# A helical minibinder for an NAD(P)-binding domain-containing protein

Our target is an NAD(P)-binding domain-containing protein, with this sequence: MHVAVIGANGGIGRELLPRLADAGHDPIGVVRDESQFDEIRERGGEPRLGDLEGEFESALEDADAVVFTAGSGGDTDWGKTLLIDLWGARRVIDACLERGIDRFVMISAYRASEPLGDPEAMRPYWVAKRCADDFLEASALDATILRPTALTDDEGTGRVSASFEYDGEGGGDIPRADVGQAVVTALETDETIGETIRLFGGDTAIEDAVRPER

We start from this 67-residue minibinder: DEGKELFELLRKFFRSYREQLKKSKPSPAKRKRVKKARRRSKELVVEAFGIPPDSEDYRELMGDDDD

The two are predicted to dock like this:
Amino acid sequence: MHVAVIGANGGIGRELLPRLADAGHDPIGVVRDESQFDEIRERGGEPRLGDLEGEFESALEDADAVVFTAGSGGDTDWGKTLLIDLWGARRVIDACLERGIDRFVMISAYRASEPLGDPEAMRPYWVAKRCADDFLEASALDATILRPTALTDDEGTGRVSASFEYDGEGGGDIPRADVGQAVVTALETDETIGETIRLFGGDTAIEDAVRPER
Amino acid sequence: DEGKELFELLRKFFRSYREQLKKSKPSPAKRKRVKKARRRSKELVVEAFGIPPDSEDYRELMGDDDD
Repeated sequence: MHVAVIGANGGIGRELLPRLADAGHDPIGVVRDESQFDEIRERGGEPRLGDLEGEFESALEDADAVVFTAGSGGDTDWGKTLLIDLWGARRVIDACLERGIDRFVMISAYRASEPLGDPEAMRPYWVAKRCADDFLEASALDATILRPTALTDDEGTGRVSASFEYDGEGGGDIPRADVGQAVVTALETDETIGETIRLFGGDTAIEDAVRPER
Repeated sequence: DEGKELFELLRKFFRSYREQLKKSKPSPAKRKRVKKARRRSKELVVEAFGIPPDSEDYRELMGDDDD
């Protein structure tokens, strides 16, 4: 598949591009600045310009799927969260609908499952992620929503813990590399369409963990 | 100001549900689920951003029910 990655030079995007290429997909790395193009190529992606606060739709040409991993990073600047994590996500979802790009993978957050939790200062971020998730679920897209817990820069293990139901228990931090691999597996596993999957560090092989009731 | 611009983004976001419904022409059951999800999302936003129930912002957000 030609897979357009929105946020390609972010933490998860940098791990995702080489994993998509290694799996035999054709990653398109969407970035805001031409100075990032060499980094995208080095990771096995085709670089394209796209700006969620401006023009990005030409970057989606010939894409078979979109992965949305752009975001503010969950800091206290909720203005940027609204512009990127909510409004930006909405614009990409609408562009997919208009262009007939049916497959969509959203990188959300574990706390979007209960977005009015503590600390209160984080609620705007979690609510923005939840609202974008709900808008995606309401759409006609073939969507998978991944809700990872706290992300690390540790080496990927190839193993996670996954939950298709929210039970409030949570779990341990997860390497961005393993979230990247979970995205690849989700794209290759039709049973994940329509699913919201909470991801944690764990001991189950990713190809087994991100498959519902297997 | 900055607060007004951010509130307008929220209003535009919730209006996007109307555009999505027009384009997809969902079944009556799907339409009902979408409208419920939109109302729930509005309630979350009101709580997280501290929008006072007696404010004009609240009335503009919650009272704009897209049929």

The site is largely helical. Target Trp78, Leu82, Leu83, Leu86, Trp87, Val127, Cys131 and Phe135 provide nonpolar surface, with charged residues such as Arg90, Asp94, Glu98, Arg130 and Asp134 nearby. The binder's first helix runs from target Gly79 to Ser139, and its second from Ala138 toward Pro124. In what follows, residues numbered below 68 are the binder's, and higher numbers are the target's.

All the structures and binding effects we discuss are computed, and none is measured. Each mutant is built from, and compared with, the best design so far, which we call the incumbent.

## The second helix at Asp134

It seems that Val34→Ile with Ser41→Asn, placed in the starting design, is favorable to predicted binding. Ile34 rests on target Ala138 as valine did, and Asn41 keeps serine's contact with Cys131 and hydrogen bond to Asp134. Slightly longer side chains may fit better, but the unchanged partners leave the gain unexplained. This mutant becomes the incumbent.

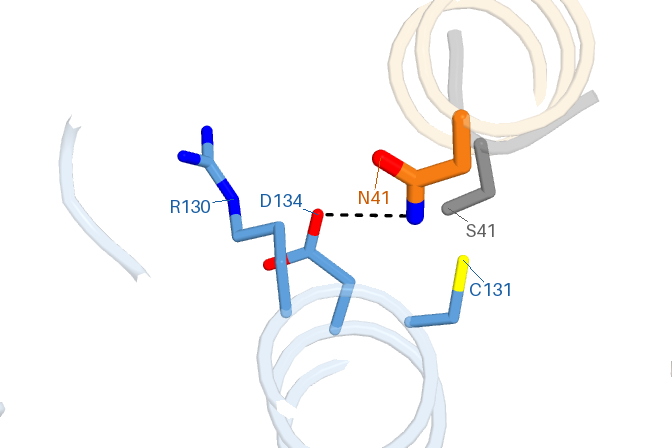
Ser41→Asn beside target Arg130, Cys131 and Asp134, with the old side chain gray, the new one orange and target residues blue. Dashes in these pictures mark polar contacts in a single prediction; the discussion ignores those that don't recur across predictions.

## Around target Trp87 and Val127

If the binder is given Lys12→Glu, Phe13→Met and Ala48→Glu, it is predicted to bind far worse. The model cannot place this mutant reliably. In the incumbent, Lys12 lies against target Trp87, Phe13 touches Leu86, Trp87, Arg90, Cys131 and Phe135, and Ala48 meets Arg123 and Val127. Any of these could be the costly loss.

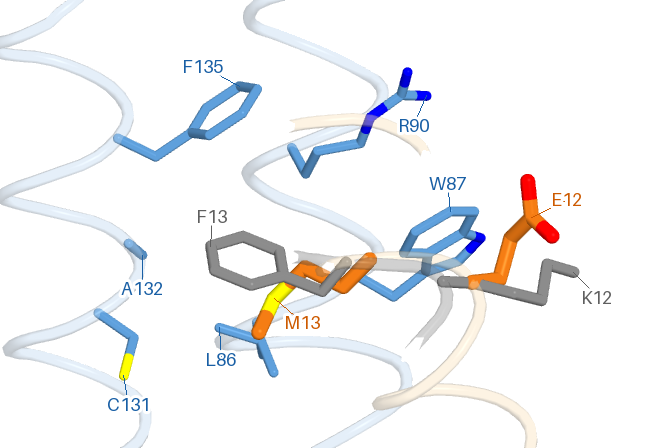
Phe13→Met and Lys12→Glu, laid onto the earlier pose, near target Leu86, Trp87, Arg90 and Phe135.

The model suggests that Phe13→Ala with Ala48→Val leaves affinity far lower than before. Again, no dependable pose emerges. A methyl group could hardly fill the space of the aromatic ring, while branched valine might crowd target Val127.

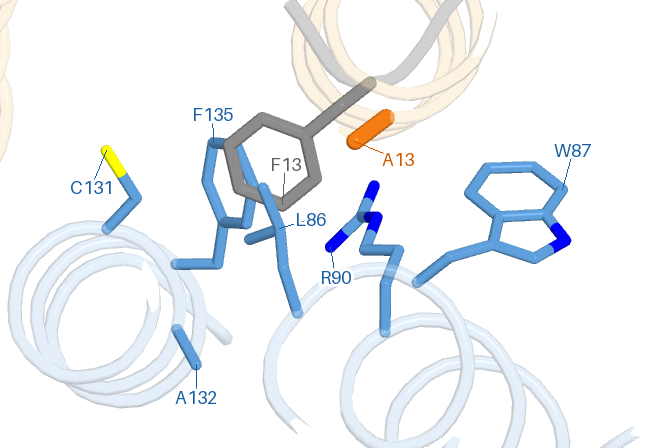
Phe13→Ala among target Leu86, Trp87, Arg90, Cys131 and Phe135.

Leu9→Ile with Ala48→Pro appears strongly unfavorable to predicted binding, and the binder's position is uncertain. Leu9 had touched target Leu82, Leu83 and Trp87. Isoleucine preserves that nonpolar character, whereas proline removes a backbone hydrogen-bond donor and could distort the second helix, making it the likelier culprit.

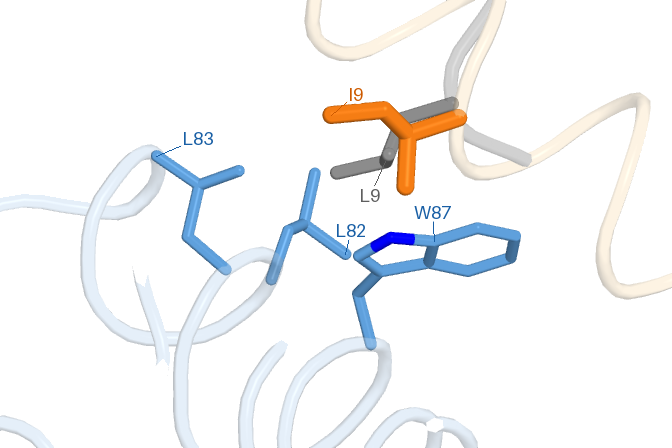
Leu9→Ile beside target Leu82, Leu83 and Trp87.

Given Leu9→Trp, Lys23→Tyr and Ala48→Leu, the binder is expected to bind much worse. Trp9 retains only target Leu83, and Tyr23 gives up lysine's salt bridge to Glu98. Leu48 reaches further than alanine, adding Trp78 and Pro124, but binder Leu44 loses Val127. Perhaps the bulkier side chains keep the helices from settling.

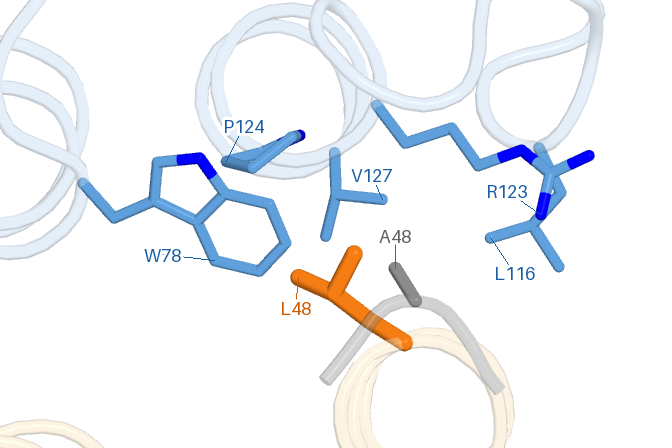
Ala48→Leu near target Trp78, Arg123, Pro124 and Val127.

The model leaves predicted affinity about where it was after Leu9→Ala, Lys12→Ser and Leu44→Trp. Ala9 keeps only target Trp87, and Ser12 trades lysine's contact with that ring for a hydrogen bond to Arg90. Trp44 adds Arg130 to leucine's partners, Pro115, Leu116 and Val127. Gains and losses may cancel, and we keep the incumbent.

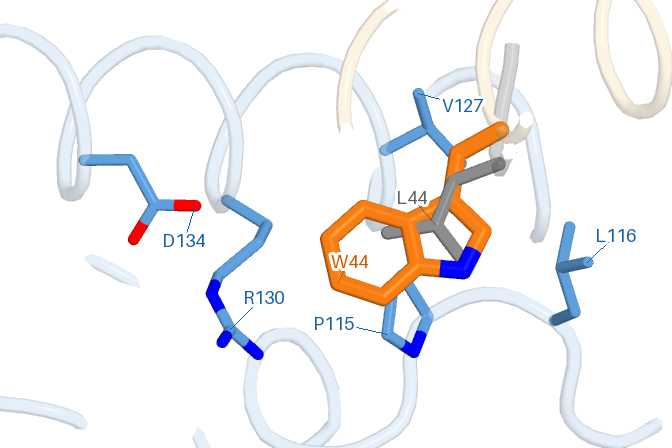
Leu44→Trp against target Pro115, Leu116, Val127 and Arg130.

## Along target Leu82, Arg130 and Cys131

It seems that Leu6→Ile, Arg40→Asp and Val45→Tyr together are unfavorable to predicted binding. Ile6 keeps target Leu82 but loses Gly79. Asp40 removes a like-charge encounter with Arg130 without forming a lasting contact. Where valine only grazed Val127 and Cys131, Tyr45 presses on both, plus Leu82 and Leu86. Binder Ala48 loses Val127, however, so the ring may be displacing its neighbors.

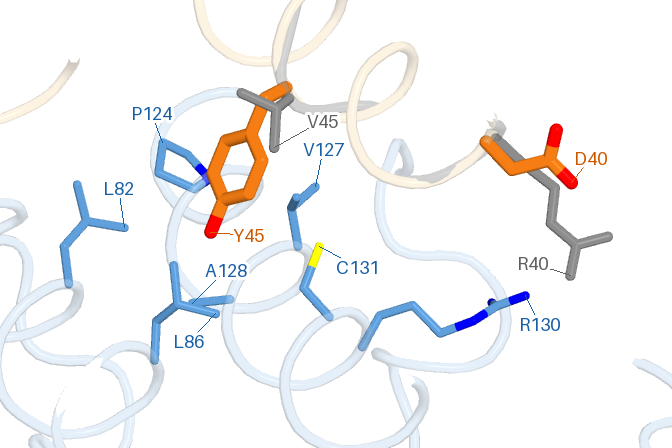
Val45→Tyr and Arg40→Asp near target Leu82, Leu86, Val127, Arg130 and Cys131.

With Leu9→Glu and Phe14→Trp, the binder is expected to hold the target far more weakly. Glu9 abandons target Leu82 and Leu83 and only brushes Trp87, while Trp14 stays as marginal to Cys131 as phenylalanine was. Binder Tyr17 also loses its hydrogen bond to the Phe135 backbone. A carboxylate is costly to strip of water, which may make it a poor match for this oily patch.

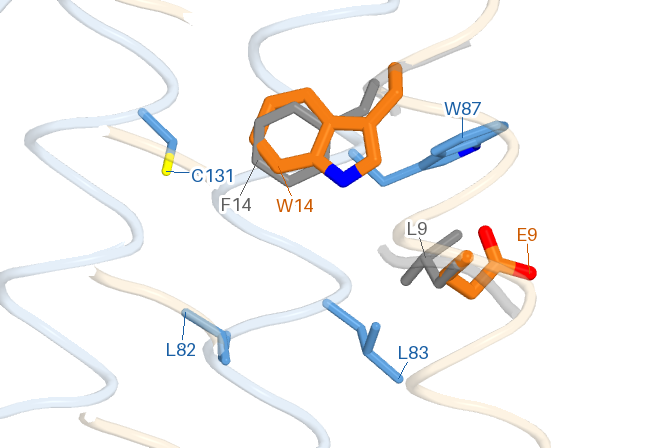
Leu9→Glu and Phe14→Trp with target Leu82, Leu83, Trp87 and Cys131.

The model suggests that Val45→Phe with Phe49→Pro lowers affinity sharply, and it finds no convincing arrangement for the complex. Proline takes away the ring that lay on target Leu82 and Pro124 and may disturb the helix end. Phe45 could add crowding, though we cannot separate the effects.

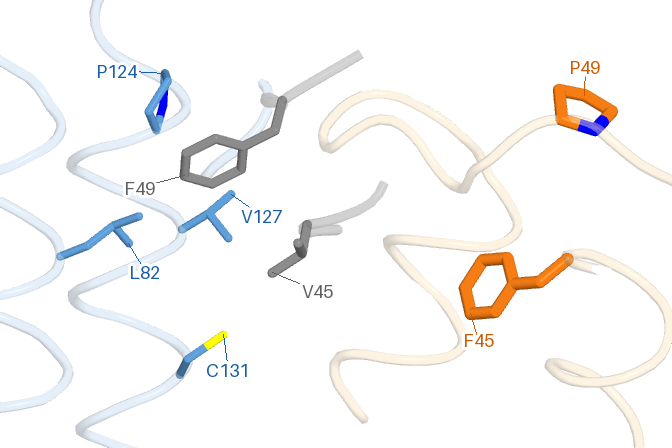
Phe49→Pro and Val45→Phe, laid onto the earlier pose, near target Leu82, Pro124, Val127 and Cys131.

Arg40→Glu with Asn41→Leu seems unfavorable to predicted binding. Like aspartate before it, Glu40 finds no stable partner, despite the nearby target Arg130. Leu41 touches Arg130, Cys131 and Asp134 but cannot reproduce asparagine's hydrogen bond. Leaving the Asp134 carboxylate against a hydrocarbon is a plausible cost.

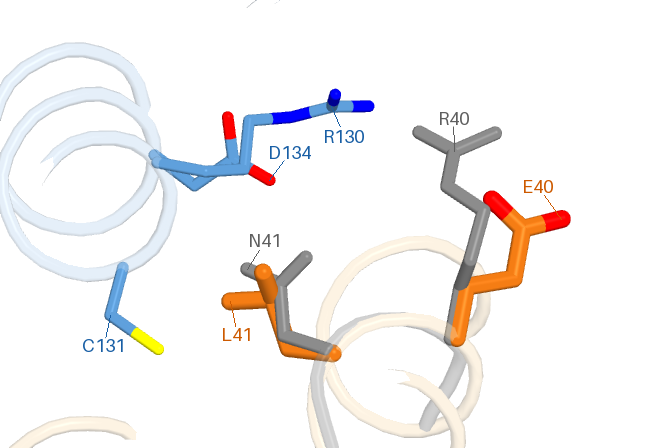
Asn41→Leu and Arg40→Glu beside target Arg130, Cys131 and Asp134.

## From target Leu82 to Ser139

If the binder receives Leu9→Glu, Gln20→Asn and Val45→Ile, it is predicted to bind worse. This time Glu9 hydrogen-bonds to target Trp87, but again leaves the leucines. Asn20 bonds to Asp94, giving up glutamine's packing on Phe135, Ala138 and Ser139 and its hydrogen bonds to the target backbone. Ile45 settles against Cys131. Binder Leu6 and Leu10 both lose Leu82, so the new polar contacts may not repay the lost packing.

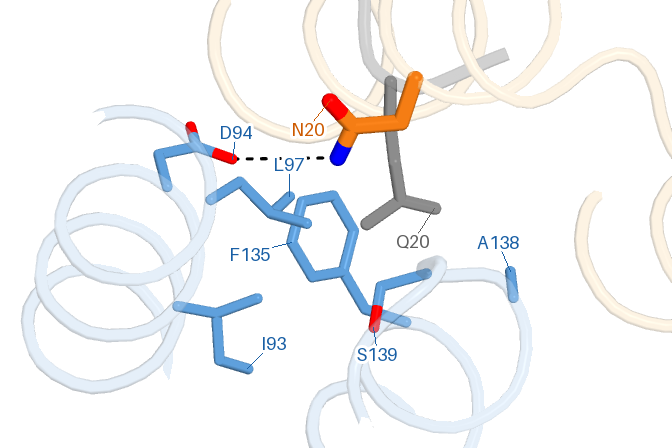
Gln20→Asn near target Asp94, Phe135, Ala138 and Ser139.

The model suggests that Leu6→Arg, Leu9→Ile and Gln20→Leu leave affinity higher than before. Arg6 keeps target Gly79 and Leu82 and extends to Trp78. Ile9 holds Leu82 and Leu83 while releasing Trp87. Leu20 covers Phe135, Ala138 and Ser139 without glutamine's hydrogen bonds, suggesting that packing can suffice there. No mutation earns the credit alone, and all three pass into the new incumbent. Ile9 is evidently tolerated, which strengthens our earlier suspicion of Pro48.

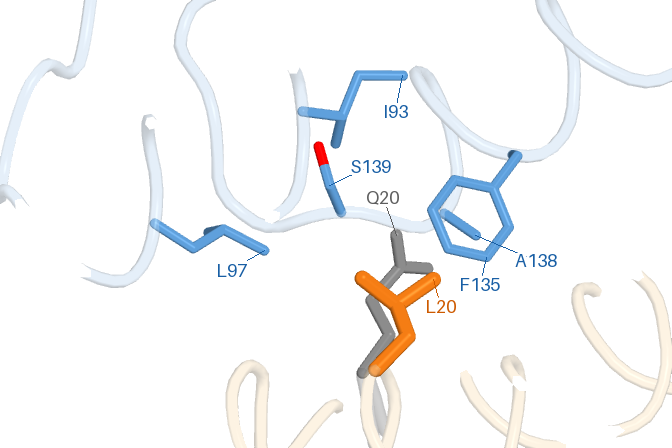
Gln20→Leu beside target Leu97, Phe135, Ala138 and Ser139.

It seems that Leu20→Val with Ala48→Arg, placed in this incumbent, is unfavorable to predicted binding. The shorter Val20 loses target Ala138. Arg48 adds Pro124 to alanine's contacts, but binder Phe49 comes away from Leu82 and Pro124. The long side chain may displace its neighbor, and it also brings positive charge toward target Arg123.

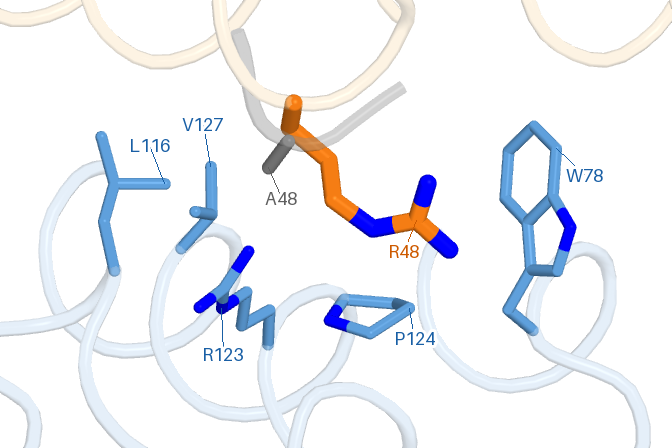
Ala48→Arg near target Arg123, Pro124 and Val127.

Given Leu10→Asp, Lys23→Tyr and Ser24→Glu, the binder is predicted to bind worse. Asp10 only skims target Leu82, where leucine had packed. Tyr23 exchanges salt bridges with Asp94 and Glu98 for a glancing touch on Leu97. Glu24 improves on serine's faint contacts, lying against Ser139 and Ala140 and bonding to the Ala140 backbone, but apparently cannot compensate.

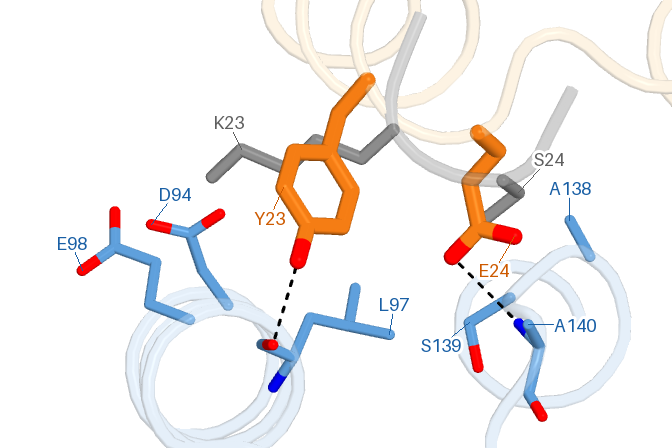
Ser24→Glu and Lys23→Tyr near target Asp94, Leu97, Glu98, Ser139 and Ala140.

## Around target Phe135 and Glu98

The model puts predicted affinity far lower with Phe13→Val and Leu20→His. Val13 still touches target Leu86 and Trp87 but no longer reaches Arg90, Cys131 or Phe135. His20 keeps leucine's partners and adds a hydrogen bond to the Ala138 backbone. Although binder Lys23 also loses Asp94, the missing ring looks like the main cost.

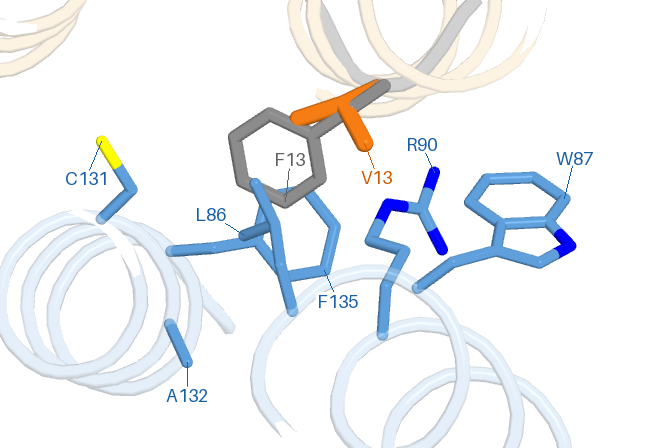
Phe13→Val among target Leu86, Trp87, Arg90, Cys131 and Phe135.

Phe13→Asn with Ile34→Val appears strongly unfavorable to predicted binding. Val34, the starting residue, still rests on target Ala138. Asn13 retains only Leu86 and Trp87, placing a polar amide in largely nonpolar surroundings, and Lys23 again loses Asp94. Since the change at 34 is so mild, suspicion falls on position 13.

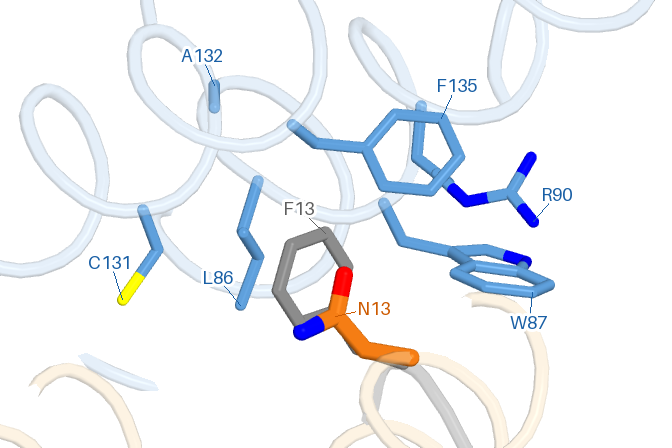
Phe13→Asn among target Leu86, Trp87, Arg90, Cys131 and Phe135.

If we introduce Phe13→Ile, Tyr17→Met and Asn41→Leu, the binder is expected to bind far worse. No trustworthy pose remains to inspect. These mutations remove both rings that lay against target Phe135, along with the side chain that hydrogen-bonded to Asp134, and any of those losses could contribute.

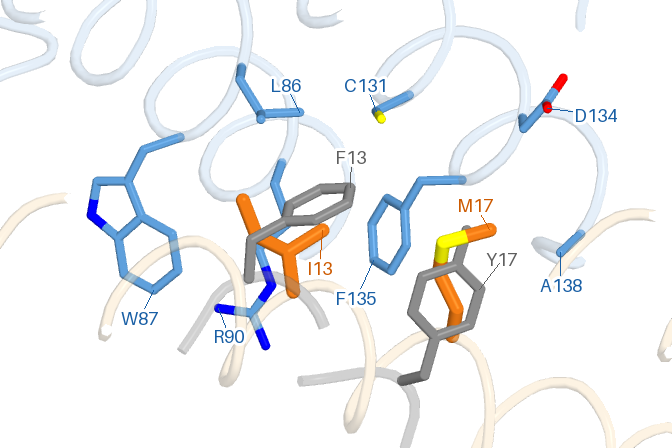
Phe13→Ile and Tyr17→Met near target Leu86, Trp87, Cys131 and Phe135.

The model suggests that Lys23→Met with Ala37→Met leaves affinity about where it was. Met23 replaces the salt bridges to target Asp94 and Glu98 with packing on Leu97 and Glu98. Met37 lies against Asp134, which alanine scarcely reached. The bridges thus look replaceable, at least in this combination, and the incumbent stays.

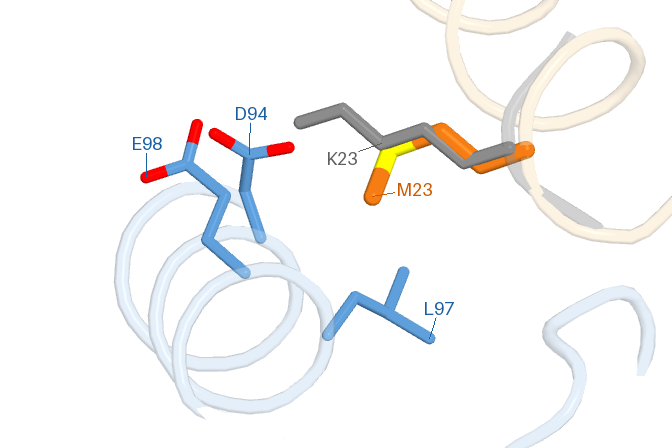
Lys23→Met beside target Asp94, Leu97 and Glu98.

## What this target asks of a binder

The best design carries Leu6→Arg, Leu9→Ile, Gln20→Leu, Val34→Ile and Ser41→Asn. Its modelled interface is confident, and it is predicted to bind far better than the start.

Here is its sequence: DEGKERFEILRKFFRSYRELLKKSKPSPAKRKRIKKARRRNKELVVEAFGIPPDSEDYRELMGDDDD

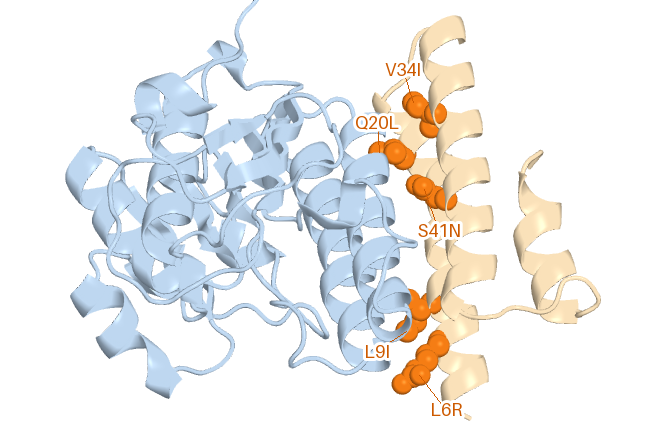
The final complex, with the target pale blue, the binder pale orange and side chains that differ from the start as orange spheres.

Because mutations always came in groups, our preferences for individual positions are inferences. Above all, the predictions favor phenylalanine at binder position 13, spanning target Leu86, Trp87, Arg90, Cys131 and Phe135. Every mutant replacing it fares far worse. Along the same helix, they favor aliphatic residues at 9 and 10 against the target's leucines, and Tyr17 and Leu20 over Phe135. Arginine suits position 6, where its long chain reaches Trp78, while position 23 accepts lysine or methionine.

On the second helix, the predictions favor Ile34 against target Ala138, a hydrogen-bond donor at 41 for Asp134, and a sizable nonpolar residue at 44. They also favor keeping Val45 and Ala48 compact, with Phe49 resting on Leu82 and Pro124.

They discourage acidic residues at 9 and 10, proline at 48 or 49, and extra bulk at 45 or 48, even when it adds contacts. Reversing the charge at 40 shows no benefit either. What this target appears to want is well-fitted nonpolar packing around a central aromatic ring, with polar partners for the charges beside it.